The target is a bacterial GIY-YIG domain-containing protein. Its binding site spans a strand and neighbouring helices and loops, and mixes aromatic and aliphatic side chains with charges of both signs.

Target sequence: MEYFVYIMTNKSKGTLYIGITNNLIRRVYEHKNELTDGFTKKYKIKRLVHFEVFDYVHNALQREKTLKHWKRDWKIRLIEELNPQWKDLWETICS

The binder is an antibody Fv with this starting sequence: VH: QITLKESGPTLVKPTQTLTLTCTFSGFSLSTYSVGVSWIRQPPGKALEWLALINYADVTRNNPSLKSRLTVTKDTSKNQVVLTMTNMDPVDTATYYCARLGGGYYHDYWGQGTLVTVSS VL: DIQMTQSPSSLSTSVGDRVTITCRASQGIEPFLAWYQQKPGKAPKLLIYEAASLQSGVASRFSGSGSGTDFTFTISSLQPEDVATYFCQQKYEKPWTFGQGTKLEIK

This is the structural model for those sequences.
Amino acid sequence: MEYFVYIMTNKSKGTLYIGITNNLIRRVYEHKNELTDGFTKKYKIKRLVHFEVFDYVHNALQREKTLKHWKRDWKIRLIEELNPQWKDLWETICS
Amino acid sequence: QITLKESGPTLVKPTQTLTLTCTFSGFSLSTYSVGVSWIRQPPGKALEWLALINYADVTRNNPSLKSRLTVTKDTSKNQVVLTMTNMDPVDTATYYCARLGGGYYHDYWGQGTLVTVSS
Amino acid sequence: DIQMTQSPSSLSTSVGDRVTITCRASQGIEPFLAWYQQKPGKAPKLLIYEAASLQSGVASRFSGSGSGTDFTFTISSLQPEDVATYFCQQKYEKPWTFGQGTKLEIK
């Protein structure tokens, strides 16, 4: 079973949302189509800009907690190291 | 099972060009966030990061060696190739390739190959 | 380039003891630091990433902490298989640089 910790945004260096799921494609689809009320629908957060894959749920939960407590500058540096153009990774995960 | 293995000559003469191949399995260089670094370790000394190439063909070279290093990939063969020009005895080291996984840390390493530069 | 300074350079201690190794960066790098274990003749193995996160499959006796420029790696209870050289690496900016290592031995 794979677990994913992911970062969504509305624009380059925009509002950041950190989530965890065992089904990344379904969860990002739900965000893109505003299928759940809350933070991501309110701020129109639809762009997947970063994700990490884990074999064990405990490691994914700990990573999500860590990233949620990070300073904004640290999260931006992580994103830009791997995805400097802030590209939407949706097609990457769907292929 | 993720594995990497370095291959190439173990003896090179000064001024020659070194070409090393990293052959890997269990992952693809077309996968987001994935990259491969080359890292060397001179006998008894600290590790030195040399270069990387990632899923999007972004390459980065250590500035101290930048003009000497070229990194390329062949995604269909699961290979990354390091070319290092104008070899010198000080370049004698064990050369490793290592995967850059999620978070961009070197999570899997090859066994390394010792390259000796001498006449 | 960011210099990474480890201390001590070598350490000899007993099975069951707590081991502490420190790493200092020449500028702020938090949280972008990793710890590796390297046994003689073998490639490094990633133990800790981002200062405190345990890599998958690594024993829970290993831990990391620290902030800014000062970072600590800890083995809570030394086991015989932990005899190795330990390195830190900063991942804050390229070139990514390593500490010179700490050789850990059993008395």

Residues are numbered sequentially along each chain, and binder residues are marked VH or VL. All structures and outcomes here come from computation, not measurement. Each mutant is made from, and compared with, the working design, meaning the highest-ranked sequence so far.

Problem: What does VH Y32W, a larger aromatic ring in CDR-H1, do to the ranking?

Solution: The ranking stays about level, so tyrosine remains. VH Tyr32 hydrogen-bonds to the backbone of target Val49 and lies against His50, Phe51 and Leu89. Tryptophan only grazes target Glu2, Phe51 and Val53, and the binder settles in a different position. VH Ser33 now engages target Phe51, while VH Tyr55 trades its bond to target Leu82 for contact with Thr92. Gains and losses seem to cancel.

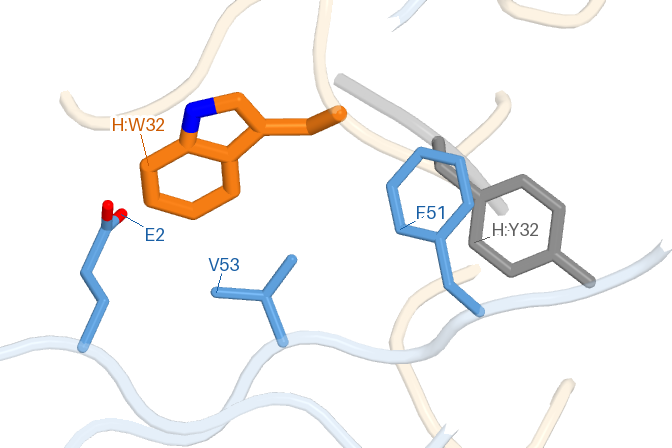
VH Y32W is shown with the old binder laid onto the new pose, the old side chain gray, the new one orange, and target Glu2, Phe51 and Val53 blue. Each close-up shows one of several predicted models, with close polar atoms joined by dashes; the text counts only contacts that most of the models share.

Problem: How does VH Y104P, which puts proline into CDR-H3, fare?

Solution: The predicted effect is neutral, and the replacement is set aside. Tyrosine rests on target Glu81 and Leu82, whereas proline meets Leu78 and Glu81. VH Tyr32 gains a hydrogen bond to target His50, and VL Trp96 reaches target Glu81, perhaps making up for the lost aromatic ring.

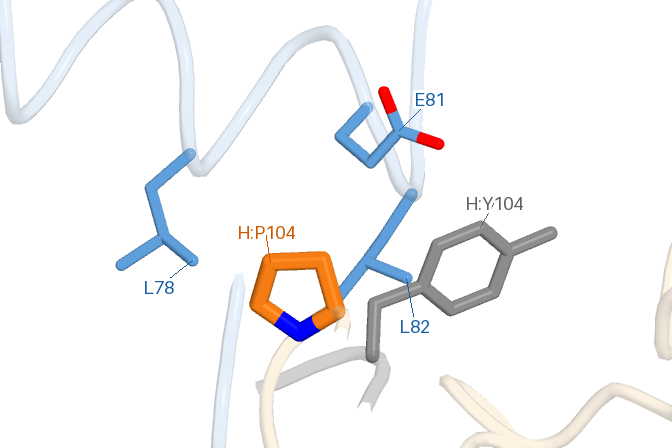
VH Y104P is shown with target Leu78, Glu81 and Leu82.

Problem: VL Y92D brings a negative charge to CDR-L3. What follows?

Solution: Predicted binding is essentially unchanged, and tyrosine stays. VL Tyr92 leans on target Arg77 and hydrogen-bonds to it through both backbone and side chain. Aspartate keeps the backbone bond and forms a salt bridge, but VL Pro31 and VL Phe32 each lose a packing contact. The exchange appears even.

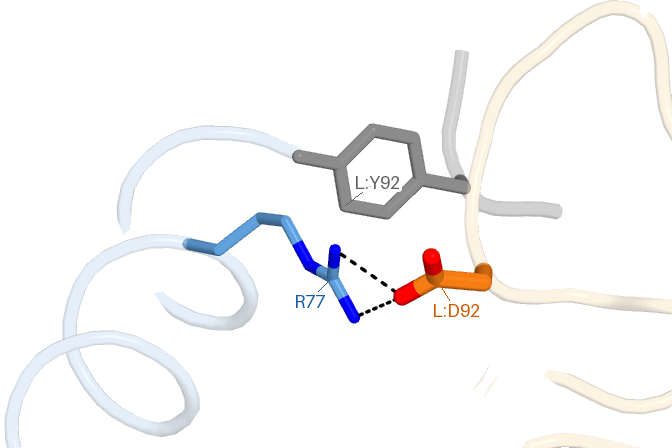
VL Y92D appears beside target Arg77.

Problem: What happens when VH Y55N shortens a side chain in CDR-H2?

Solution: The mutant ranks about the same and is not adopted. VH Tyr55 hydrogen-bonds to the backbone of target Leu82, while asparagine makes no lasting contact. That bond seems to contribute little.

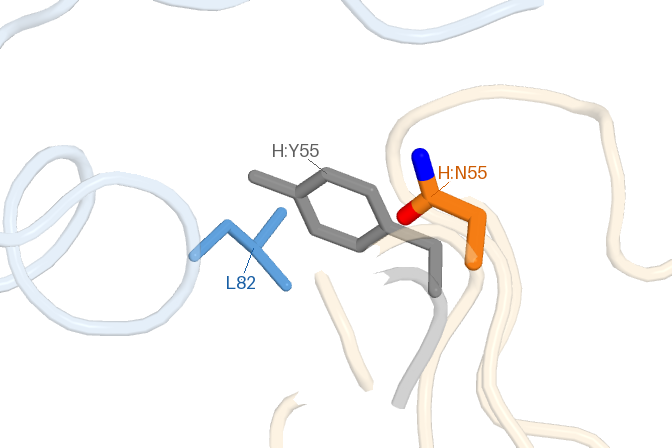
VH Y55N is drawn with target Leu82.

Problem: What is the effect of VL E30W in CDR-L1?

Solution: It is predicted to destabilize the complex and is dropped. VL Glu30 lies against target Trp74, but with tryptophan there the binder cannot be placed reliably. The bulky ring may not fit, even beside an aromatic partner.

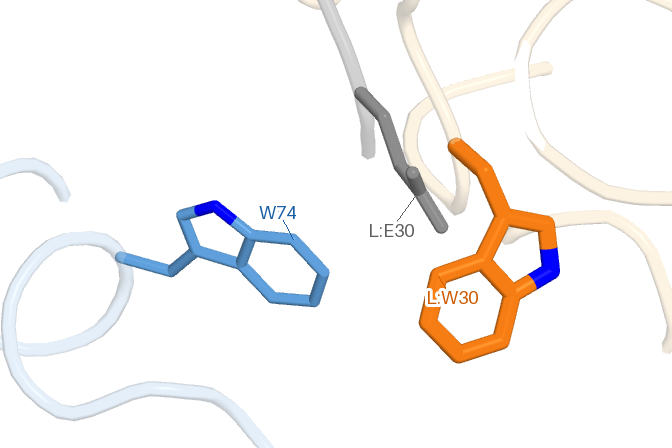
VL E30W appears beside target Trp74.

Problem: Where does VL Y92L, with an aliphatic side chain in CDR-L3, rank?

Solution: This mutant ranks lower and is not kept. It yields no dependable structure, so the reason is an inference: tyrosine and aspartate both offer target Arg77 a polar partner, which the leucine side chain cannot do.

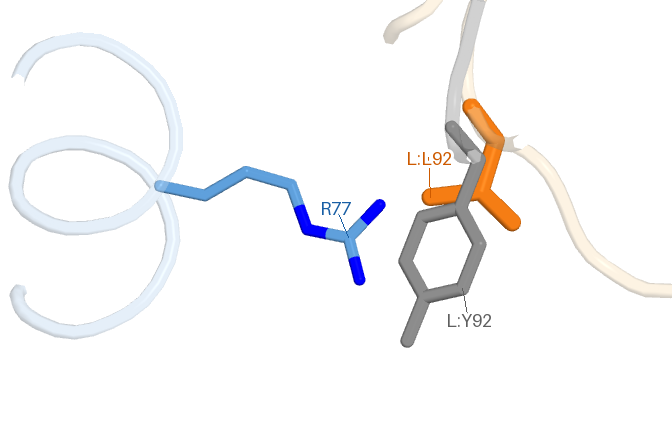
VL Y92L is shown with target Arg77.

Problem: How does VL F32Q, an amide for a ring in CDR-L1, compare?

Solution: The replacement is predicted to diminish binding and is rejected. VL Phe32 nestles against target Trp70, Trp74 and Arg77. Flexible, polar glutamine probably covers this patch poorly, although the mutant's placement is too uncertain to show it.

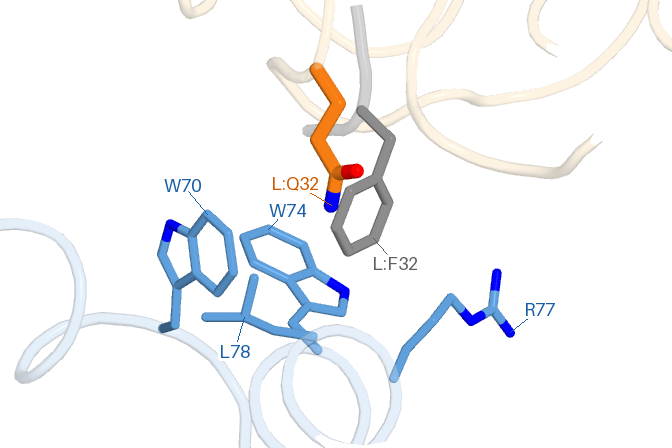
VL F32Q is drawn with target Trp70, Trp74, Arg77 and Leu78.

Problem: VH Y55F removes a hydroxyl from CDR-H2. What results?

Solution: The ranking holds steady, and so does the working design. Phenylalanine loses the bond to target Leu82 and finds no stable contact. VH Tyr104 gains contacts with target Leu78 as VH Tyr32 releases target Val49 and His50. As with asparagine, the hydroxyl looks dispensable.

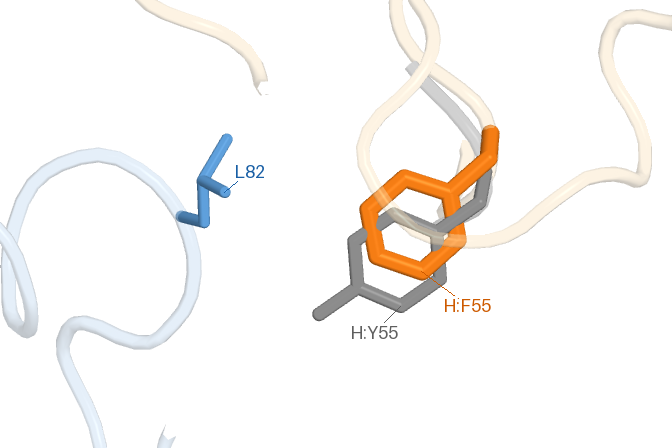
VH Y55F is shown with target Leu82.

Problem: VL E50L exchanges an acid in CDR-L2 for a hydrophobic residue. How does the complex respond?

Solution: The predicted effect is strongly negative, so glutamate stays. VL Glu50 forms a salt bridge with target Arg63 and rests against Trp70. No trustworthy arrangement emerges for the mutant, plausibly because leucine leaves the arginine without its countercharge.

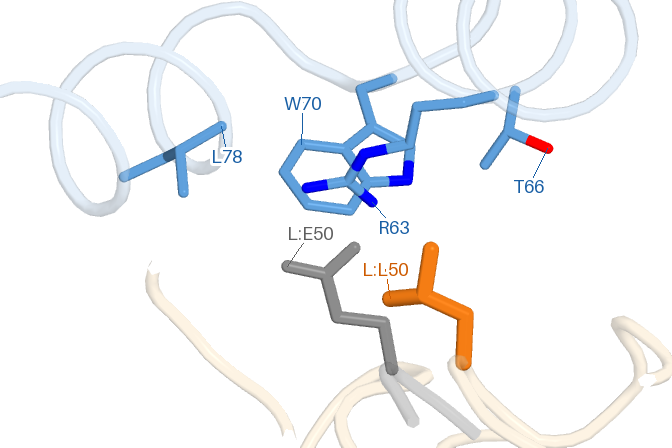
VL E50L is drawn with target Arg63, Thr66, Trp70 and Leu78.

Problem: VL S53G removes a small side chain from CDR-L2. Where does this mutant rank?

Solution: It ranks about level with the working design, and serine is retained. Serine only brushes target Thr66, and glycine has no consistent contact, so there is probably little to lose. New contacts from VH Tyr32 to target His50 and from VL Ser56 to target Tyr56 bring no evident benefit.

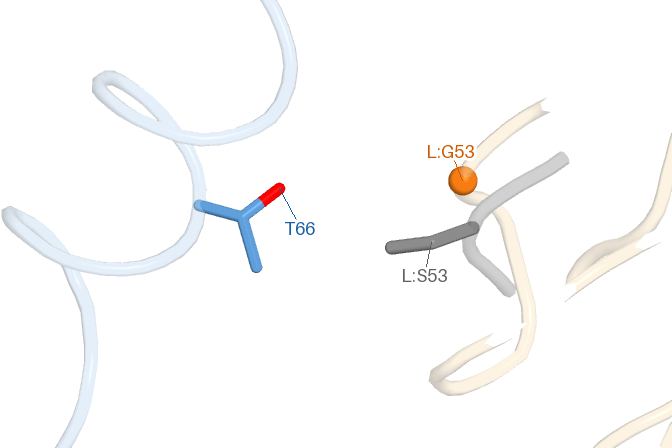
VL S53G appears beside target Thr66.

Problem: What comes of VH G102I, which adds a branched side chain to CDR-H3?

Solution: It is predicted to boost binding greatly, and this mutant becomes the working design. Glycine scarcely reaches target Glu52, whereas isoleucine sits against Phe54 and Arg63. It probably fills vacant space beside the aromatic ring and the arginine's hydrocarbon stem. The gain comes even though VH Tyr32 loses its contacts with target Val49 and His50.

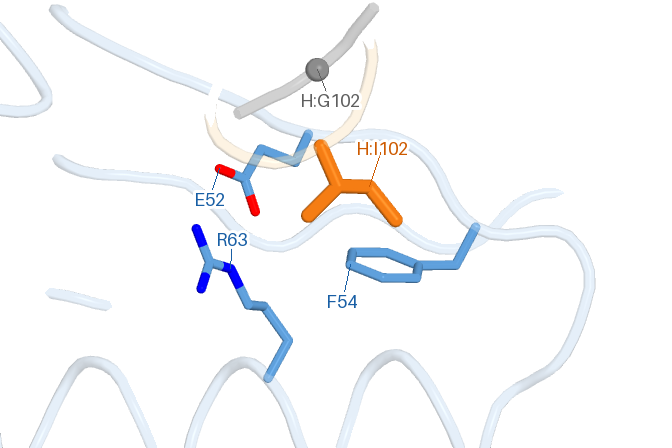
VH G102I is shown with target Glu52, Phe54 and Arg63.

Problem: How does VL P31I, which takes proline out of CDR-L1, fare?

Solution: The mutant ranks higher and is carried forward. Both residues touch target Trp70 and Trp74, so the benefit may lie in adjustments elsewhere. VL Glu30 gains a salt bridge to target Lys71, and VH Asn54 and VH Ile102 add packing on target Leu82 and Glu52, respectively. These apparently outweigh lost hydrogen bonds to target Trp74 and Arg77 and a lost contact between VL Phe32 and target Trp70.

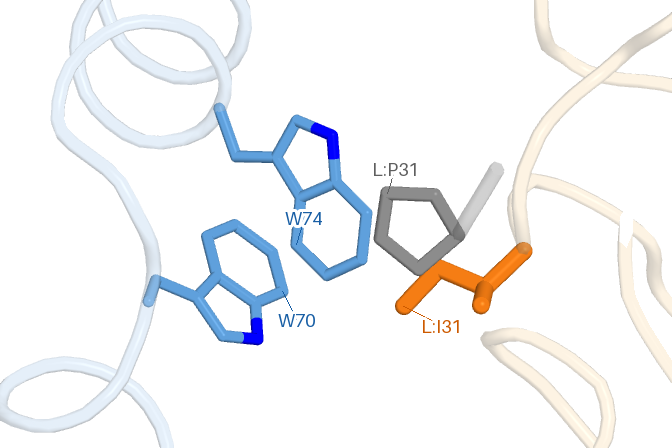
VL P31I is drawn with target Trp70 and Trp74.

Problem: VH I102N puts a polar residue of similar size into CDR-H3. What follows?

Solution: The predicted effect is negative, and isoleucine stays. Asparagine still touches target Glu52 and hydrogen-bonds to the Val53 backbone, but gives up Phe54 and Arg63. Taken with the glycine result, this suggests that nonpolar packing matters most here.

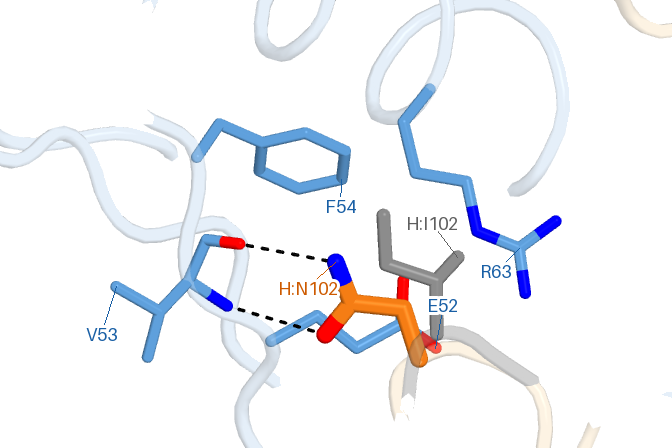
VH I102N appears with target Glu52, Val53, Phe54 and Arg63.

Problem: Where does VH Y104T, a smaller side chain in CDR-H3, rank?

Solution: It roughly ties and is not adopted. In the working design, tyrosine now hydrogen-bonds to target His50 and contacts His50, Leu78, Glu81 and Leu82, while threonine keeps only the last two. As with proline, the aromatic ring seems optional, which its many contacts would not suggest.

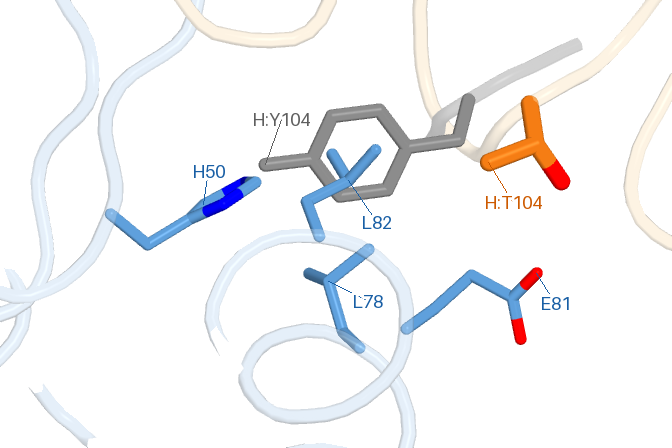
VH Y104T is shown with target His50, Leu78, Glu81 and Leu82.

Problem: What does VH L100V, one carbon fewer in CDR-H3, do?

Solution: It is predicted to destabilize the complex severely and is discarded. Leucine only skims target Leu82, so losing that contact explains little. However, VH Gly103 and VH Tyr104 lose hydrogen bonds to target Glu52 and His50, and VH Asn54 loses packing on target Leu82. Leucine may support the loop's shape from within.

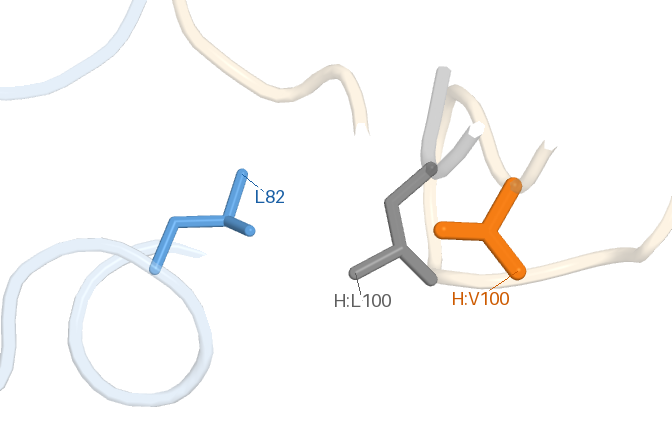
VH L100V appears beside target Leu82.

Problem: VH A56D adds an acid to CDR-H2. How does it compare?

Solution: This replacement is predicted to stabilize the complex and joins the working design. Alanine has no regular partner on the target, whereas aspartate lies against target Lys87 and forms a salt bridge with it. The new charge pair is the likely cause.

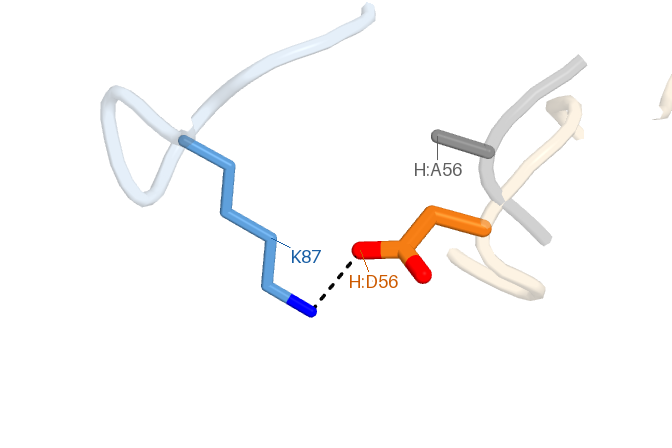
VH A56D is drawn with target Lys87.

Problem: What is the effect of VL F32R, a positive charge in CDR-L1?

Solution: The mutant ranks far lower, so phenylalanine remains. In the working design, that ring lies against target Trp70, Trp74 and Arg77. Arginine hydrogen-bonds to the backbone of target Trp74, but loses the packing on both tryptophans and brings its charge close to target Arg77. VH Ser33 and VH Asn54 also lose contacts, though VH Tyr32 gains some. Repulsion probably compounds the loss of the ring already seen with glutamine.

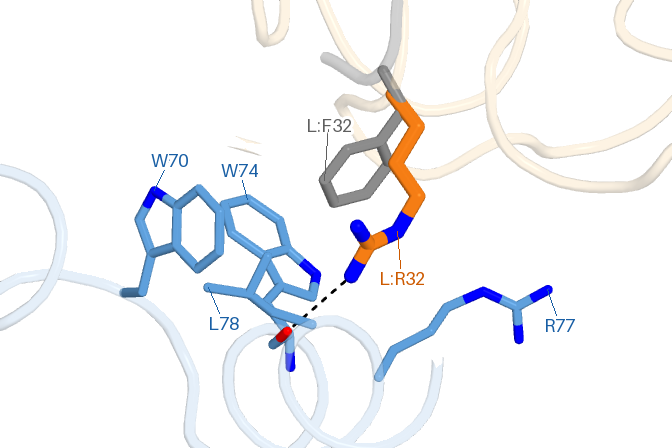
VL F32R is shown with target Trp70, Trp74, Arg77 and Leu78.

The best design overall carries VH G102I, VL P31I and VH A56D. It ranks far higher than the start, and its interface is predicted with confidence.

Final sequence: VH: QITLKESGPTLVKPTQTLTLTCTFSGFSLSTYSVGVSWIRQPPGKALEWLALINYDDVTRNNPSLKSRLTVTKDTSKNQVVLTMTNMDPVDTATYYCARLGIGYYHDYWGQGTLVTVSS VL: DIQMTQSPSSLSTSVGDRVTITCRASQGIEIFLAWYQQKPGKAPKLLIYEAASLQSGVASRFSGSGSGTDFTFTISSLQPEDVATYFCQQKYEKPWTFGQGTKLEIK

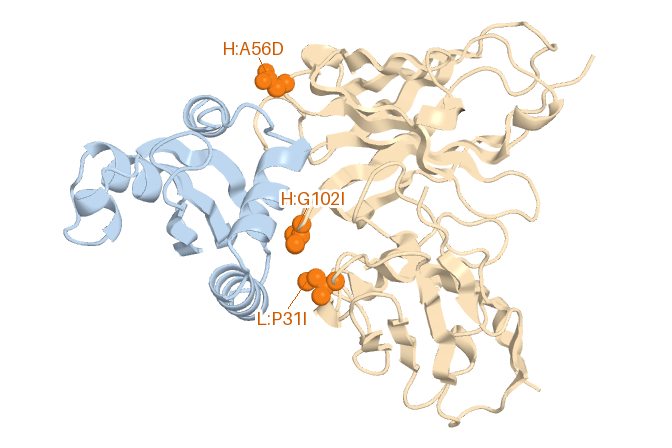
The final complex shows the target in pale blue, the binder in pale orange, and side chains that differ from the start as orange spheres.

The predictions favor nonpolar packing at two patches: isoleucine at VH 102 against target Phe54 and Arg63, and isoleucine at VL 31 with phenylalanine at VL 32 against target Trp70 and Trp74. Around these, they favor acids facing the target's basic residues, with VL Glu50 at Arg63, VH Asp56 at Lys87 and VL Glu30 at Lys71. They also favor tyrosine or aspartate at VL 92 beside target Arg77, and leucine at VH 100, probably as loop support.

VH 32, 55 and 104 and VL 53 tolerate the replacements tried. The predictions disfavor glutamine or arginine at VL 32, leucine at VL 50 or 92, tryptophan at VL 30, glycine or asparagine at VH 102, and shortening VH Leu100 to valine.